The binder covers a patch of a betaproteobacterial glutathione S-transferase where helices and loops present aromatic and aliphatic side chains among charged ones.

Target sequence: MPLKLYYAPGTCSLVPHIALELIGQPFEAQLVKMHKGEHRSPEFLAVNPAGQVPVLQDGDETITQIIAITLYLDALHPQAGLFPQELLARTHAIETLAWLNNTVHTTFNRVFKPEGAVDGEEMQAAVRAKGKQGYAALMERLQDKVVAARAAGNDYLNGASIGVVDAYALTVIRWSQLGGMVPEQQWPQLWDYAERVAAQPAAQRAMERERIRLRAQPLV

The starting design is a helical minibinder of 92 residues: SAETDARIEAVVQRVFRNVLAEPAEDQVRAALDEFDGDPDAMRRLLAALLRRTEAALEEIKESGDDSEATRERREALRELRRQLNHFAHGMV

Modelled complex:
């Protein structure tokens, strides 16, 4: 049975989606139409009671959480280069991945989902405003990481070639636009990096299937 | 495209025309369904609806009008905003 990924366009499920394209073996991509409520359907809740994407299925095994999914895929397909092989390079790639997942993604939720933190419109506006400031600072830190990688001779945060950490970086850079930021103007070296990652064939295949592009319109 | 932009504007006008007549959740879901398969257009629609809803709420606030009709409209717009944020939440 091929691996099966449940995804929704432009969500964090893009990360394992690109990872599967980097592996290059057949997999099943199951679109979950969030606007139709499919993530809350009995059929999907039987797959993931949390009602969230991404979900990876491998036969009878169901795996959630991006870090777990991508480490599983790396162990299954070690030659795909999803993470560096050298110990310290691999450790720092995972360190950056954890920062993207635990700090950057969480901060974006303040911008996009302030109702998860506070009740009331005035408080939600304050959380959103603070979240935007925090997210901009995180994009500057991400640019610093990209600049440092280029100074060390690497076009990607994963090293010489694209990996999982780059897929997540692409995702969060794209999200900055949804929050009303203009990364091409504010962080031009980061944007150049995002364009390089998005131009990779695996990223192109995933984004084409999701019917999304690197350039996105503001949502807030 | 200019064709998609015109479709988005038409849907935005319809939603606001019906803001008192129809449940906000149903209206937003139906509006998004018109662009099924085009997630960029769906996001642009949500953004346009949110901007216009905020502008309408700000206009009511600045007017100081506390009539029953204005209060009813304000509550419908607040519910529309709540639903728009809910659907936007699910698309990220």
């Amino acid at each position: 049975m091929p691996l099966k990924l449940y995804y929704a366009p432009g969500t964090c499920s893009l990360v394992p989606h690109i990872a599967l394209e980097l592996i290059g073996q057949p997999f099943e991509a199951q679109l979950v139409k969030m606007h139709k409520g499919e993530h809350r359907s009995p059929e999907f809740l039987a797959v993931n009671p949390a009602g969230q994407v991404p979900v990876l299925q491998d036969g009878d095994e169901t795996i959630t959480q991006i870090i777990a999914i991508t480490l599983y895929l790396d162990a299954l397909h070690p030659q795909a280069g999803l993470f560096p092989q050298e110990l310290l390079a691999r450790t720092h790639a995972i360190e950056t991945l954890a920062w993207l997942n635990n700090t950057v993604h969480t901060t974006f939720n303040r911008v996009f989902k302030p109702e998860g933190a506070v009740d009331g419109e005035e408080m939600q506006a304050a959380v959103r405003a603070k979240g935007k400031q925090g997210y901009a600072a995180l994009m500057e830190r991400l640019q610093d990481k990209v600049v440092a990688a280029r100074a060390a001779g690497n076009d990607y945060l994963n090293g010489a070639s694209i990996g999982v950490v780059d897929a997540y970086a692409l995702t969060v850079i794209r999200w900055s636009q949804l929050g009303g930021m203009v990364p091409e103007q504010q962080w031009p070296q980061l944007w150049d990096y995002a364009e390089r990652v998005a131009a990779q064939p695996a990223a192109q295949r995933a984004m084409e299937r999701e019917r999304i592009r690197l350039r996105a319109q503001p949502l807030v | 495209s200019a064709e998609t932009d015109a479709r988005i504007e038409a849907v935005v006008q319809r939603v606001f025309r019906n803001v008192l007549a129809e449940p906000a959740e149903d209206q937003v879901r139906a509006a998004l369904d018109e662009f099924d398969g085009d997630p960029d257009a769906m996001r642009r629609l949500l953004a346009a609806l949110l901007r216009r809803t905020e502008a309408a709420l700000e206009e009511i606030k600045e007017s100081g009008d506390d009539s029953e009709a204005t209060r009813e409209r304000r509550e419908a717009l607040r519910e529309l905003r709540r639903q728009l944020n809910h659907f936007a939440h699910g698309m990220v």

All structures and effects on binding here are computed predictions, not measurements. Each mutation is made on the best design so far, called the baseline, and judged against it.

## Design 1: R81->E

Q: Binder R81, on helix 4, forms a salt bridge with target E121. Is the R81->E variant predicted to bind worse than the baseline?

A: Yes, worse, so R81 stays. The variant cannot be placed reliably on the target. A likely cause is that an attractive charge pair becomes two repelling carboxylates.

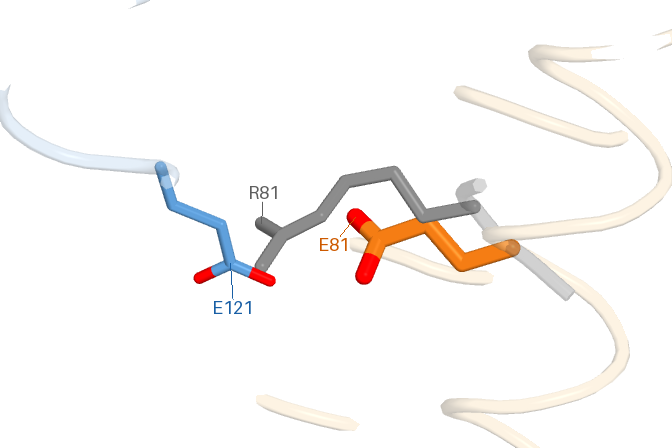
R81->E beside target E121, with the old side chain in gray, the new one in orange and the target in blue. The close-ups each come from a single predicted structure, whose polar contacts are dashed; a bond that most other predictions lack is treated as absent in the text.

## Design 2: D36->W

Q: Binder D36, in a loop, forms salt bridges with target K33 and K36 and a hydrogen bond with target H35. Which is predicted to bind more tightly, the D36->W variant or the baseline?

A: The baseline, by a wide margin. No dependable bound structure emerges. A bulky, neutral indole probably cannot replace a small carboxylate among these polar partners.

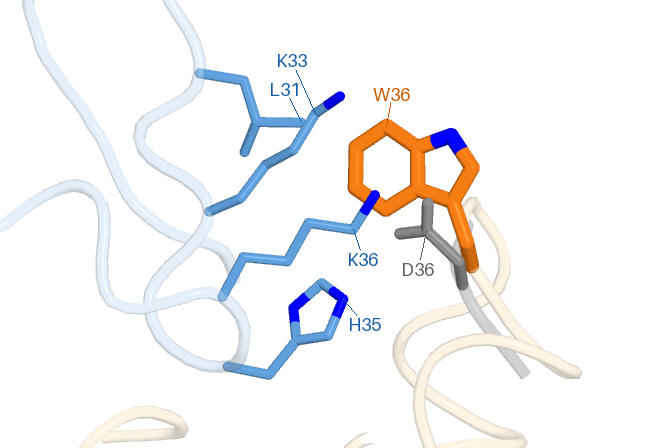
D36->W with target L31, K33, H35 and K36.

## Design 3: R78->K

Q: Binder R78, on helix 4, also pairs with target E121. Does R78->K improve predicted binding?

A: No, it is about the same, and R78 stays. Lysine only grazes E121, which suggests that this particular salt bridge contributes little.

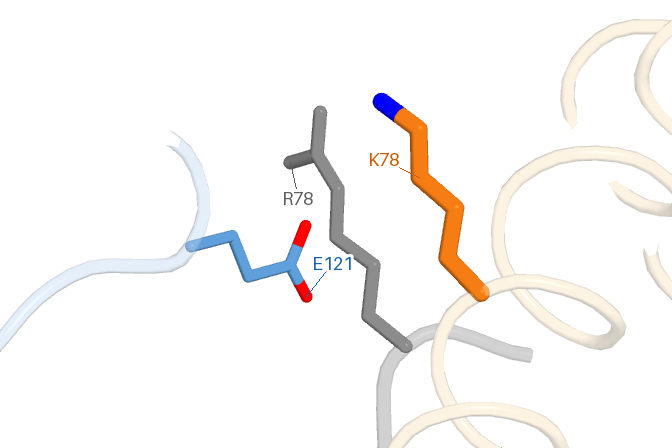
R78->K with target E121.

## Design 4: A88->Y

Q: Binder A88, on helix 4, rests against target F112 and L219. Is the A88->Y variant expected to bind worse than the baseline?

A: Yes, far worse, and it is dropped. Its placement on the target is uncertain, but a space that suits a methyl group probably has no room for a phenol ring.

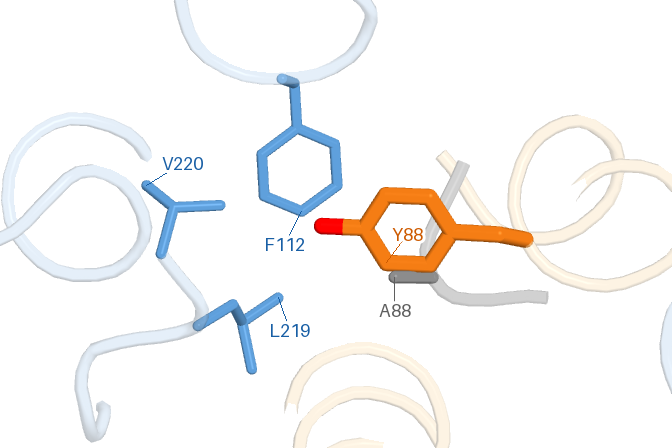
A88->Y with target F112, L219 and V220.

## Design 5: N85->W

Q: Binder N85, on helix 4, has no consistent partner on the target. Between the N85->W variant and the baseline, which has the tighter predicted binding?

A: The variant, which becomes the baseline. W85 lies against target R128 and V220. The broad indole likely reaches surface that asparagine leaves uncovered, and aromatic rings suit both arginine and aliphatic neighbors.

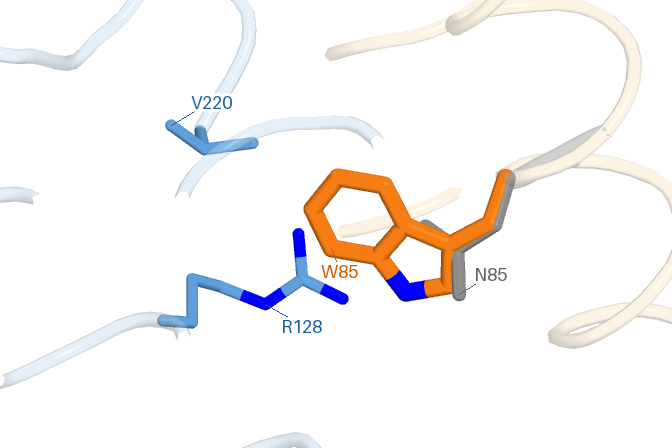
N85->W with target R128 and V220.

## Design 6: R81->Y

Q: Binder R81 on helix 4 still forms its salt bridge with target E121. Does R81->Y make a better binder in the prediction?

A: No, a much worse one, so arginine remains. The modelled complex is too uncertain to read contacts from. Since both an acidic and a neutral replacement do poorly, losing the positive charge is a plausible common cause.

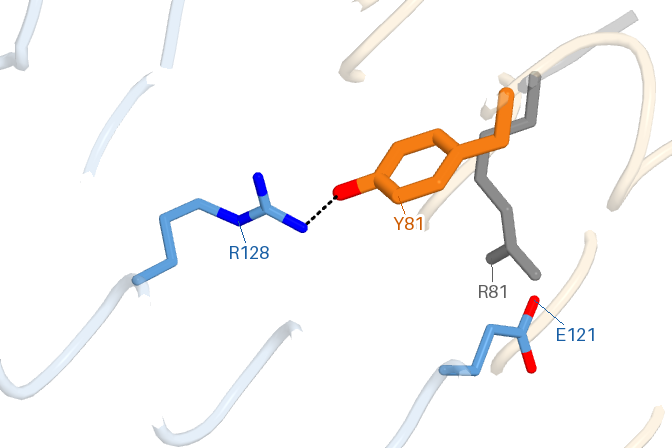
R81->Y with target E121 and R128.

## Design 7: F87->Y

Q: Binder F87, on helix 4, sits against target H35. Is predicted binding worse with F87->Y than in the baseline?

A: Yes, worse, and F87 is kept. Tyrosine still meets H35. Elsewhere, binder D40 gains a salt bridge with target R213, while binder R29 loses a hydrogen bond to the H35 backbone. The added hydroxyl may disturb the fit, though these mixed changes give no clear explanation.

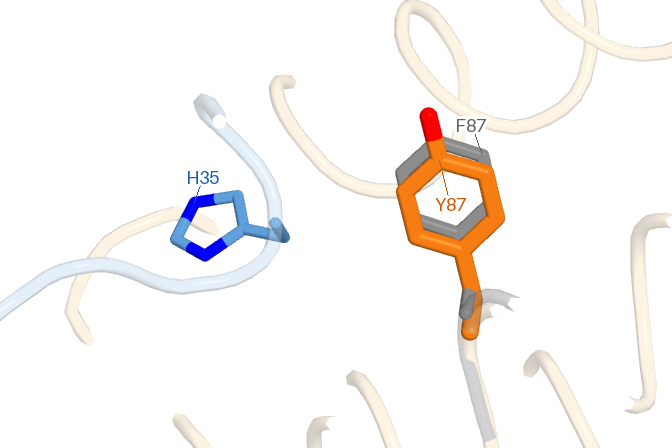
F87->Y with target H35.

## Design 8: R43->M

Q: Binder R43, on helix 3, touches target L178 and L219 and lies near target R174. Compare the R43->M variant with the baseline: which is expected to bind more tightly?

A: The variant, so M43 joins W85 in the baseline. Methionine keeps both leucine contacts, while binder R78 settles against target E121 and binder A88 against target F112. The gain probably comes from removing repulsion with R174 while keeping a long, flexible side chain for the leucines.

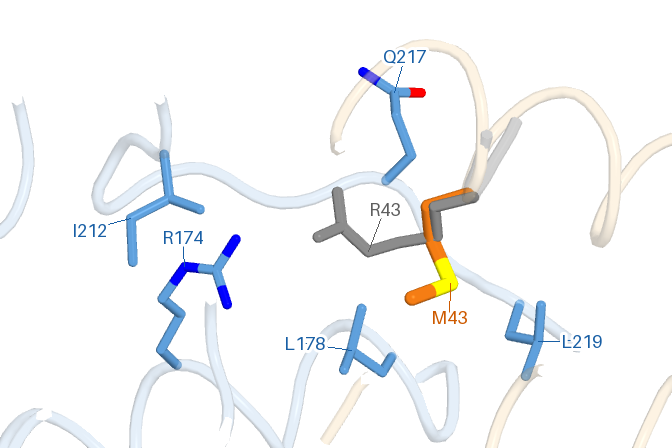
R43->M with target R174, L178 and L219.

## Design 9: D33->E

Q: Binder D33, on helix 2, forms a salt bridge with target K36. Does D33->E strengthen computed binding?

A: No, it makes no real difference, and D33 stays. The longer glutamate touches K36 without the salt bridge, and binder H89 loses its packing against target F112. The exact geometry of this charge pair seems to matter little.

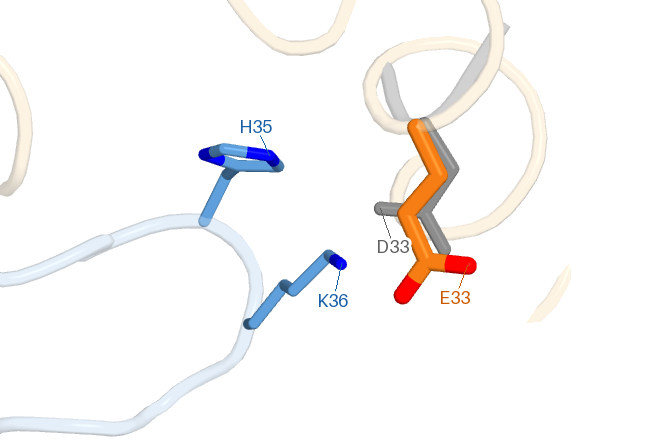
D33->E with target H35 and K36.

## Design 10: W85->F

Q: Binder W85 on helix 4 now contacts target F112, R128 and V220. Is the W85->F variant predicted to be a weaker binder than the baseline?

A: No, they are comparable, and W85 is retained. Phenylalanine keeps R128 and V220 but loses F112, and binder A47 loses contact with target L219. A smaller aromatic ring apparently covers enough of this patch.

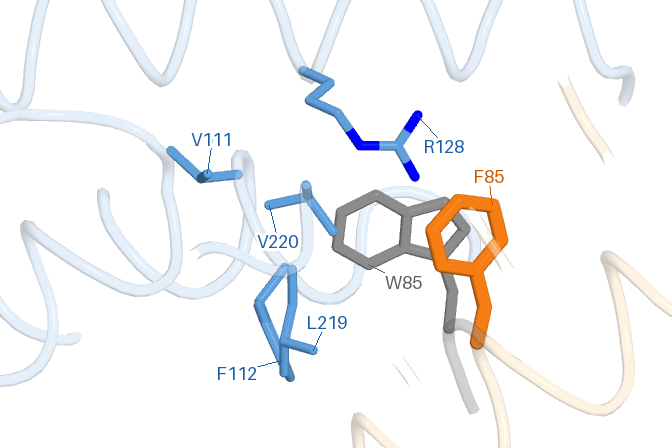
W85->F with target F112, R128 and V220.

## Design 11: M91->F

Q: Binder M91, on helix 4, lightly brushes target P9, G10 and T11. Which is modelled as binding more tightly, the M91->F variant or the baseline?

A: The variant, and F91 is carried forward. It brushes the same loop, plus target W175 and L178. Binder H89 gains hydrogen bonds to target E115 and the backbone of target F112, while binder V92 loses contact with L178. Because the ring's own contacts are faint, it may help indirectly by adjusting how the helix end sits.

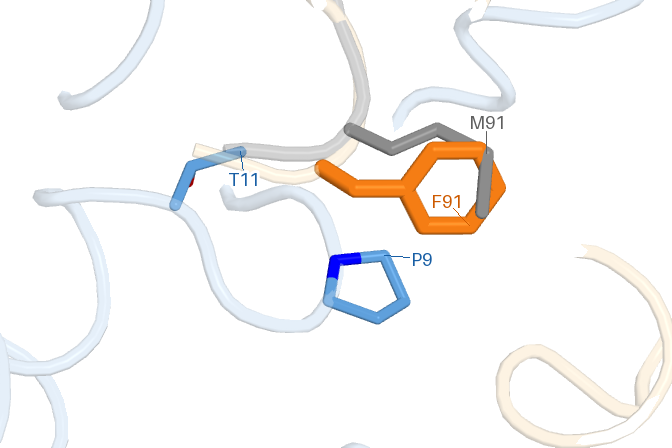
M91->F with target P9 and T11.

## Design 12: P39->Y

Q: Binder P39, on helix 3, nestles against target P9, R211 and I212. Is P39->Y expected to make this a better binder?

A: No, a worse one, so proline stays. Tyrosine keeps P9 and I212, loses R211 and reaches target G10 and R174, while binder D36 regains a salt bridge with target K36. The added contacts do not explain the decline. Perhaps compact, rigid proline better suits the start of this helix.

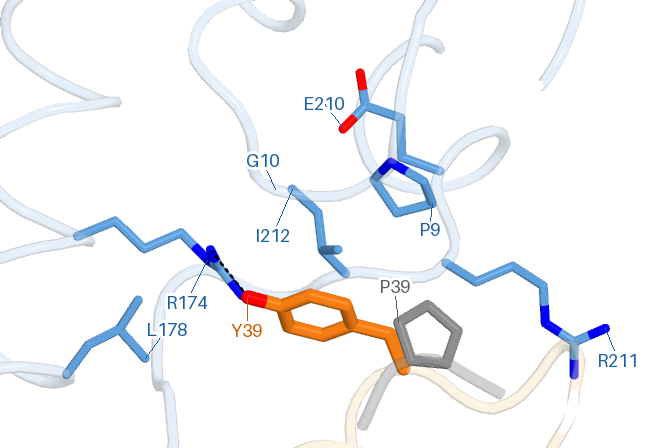
P39->Y with target P9, G10, R174, R211 and I212.

## Design 13: H89->E

Q: Binder H89, on helix 4, touches target K113 and hydrogen-bonds to target E115 and the target's F112 backbone. Is computed binding worse for H89->E than for the baseline?

A: No, the two are similar, and H89 remains. Glutamate loses those hydrogen bonds and sits near the like-charged E115, yet still touches K113. Attraction to that lysine may offset the costs.

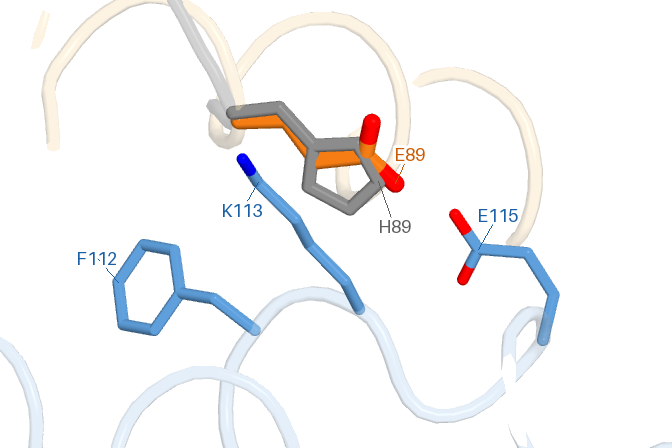
H89->E with target F112, K113 and E115.

## Design 14: R81->K

Q: Binder R81 on helix 4 remains paired with target E121. Compare the R81->K variant with the baseline: which has the higher predicted affinity?

A: Neither; they look equivalent, and R81 stays. Lysine preserves the salt bridge. Taken with the glutamate and tyrosine results, this suggests that the position needs a positive charge, which either basic residue can supply.

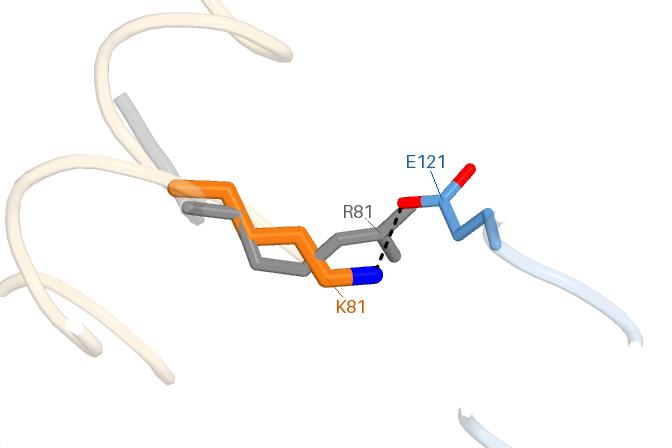
R81->K with target E121.

## Design 15: G90->V

Q: Binder G90, on helix 4, makes glancing contact with target A8, P9, T11 and M34. Does G90->V improve modelled binding?

A: No, it weakens it, and glycine is kept. Valine presses against M34, and binder R29 regains its hydrogen bond to the backbone of target H35. Neither change accounts for the loss, though a branched side chain may crowd the helix's close approach.

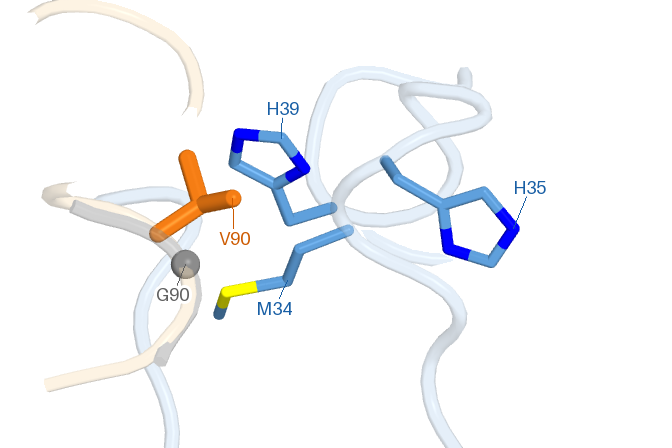
G90->V with target M34, H35 and H39.

## What the target wants

The best design carries R43->M/N85->W/M91->F and is predicted to bind far better than the start, with a confidently modelled interface.

Final sequence: SAETDARIEAVVQRVFRNVLAEPAEDQVRAALDEFDGDPDAMMRLLAALLRRTEAALEEIKESGDDSEATRERREALRELRRQLWHFAHGFV

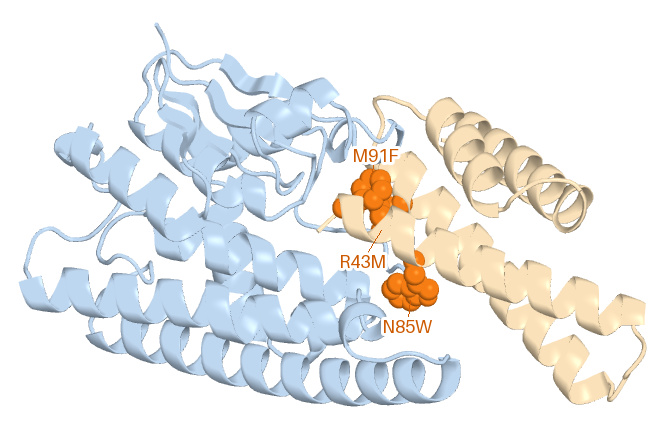
The final complex, with the target in pale blue, the binder in pale orange and the mutated side chains as orange spheres.

The predictions favor a binder with two charged anchors: arginine or lysine at position 81 facing target E121, and aspartate at 36 beside target K33 and H35. They also favor an aromatic ring at binder position 85 against target R128 and V220, methionine at binder position 43 against target L178 and L219, and phenylalanine at binder position 91. Binder positions 33, 78 and 89 each tolerate the one replacement tried.

The predictions disfavor a positive charge near target R174, an acidic or aromatic residue in place of binder R81, tryptophan in place of binder D36, and a hydroxyl on binder F87. They also favor keeping binder P39, A88 and G90 small. Added bulk appears to help where there is open surface to cover and to hurt where the binder already fits closely.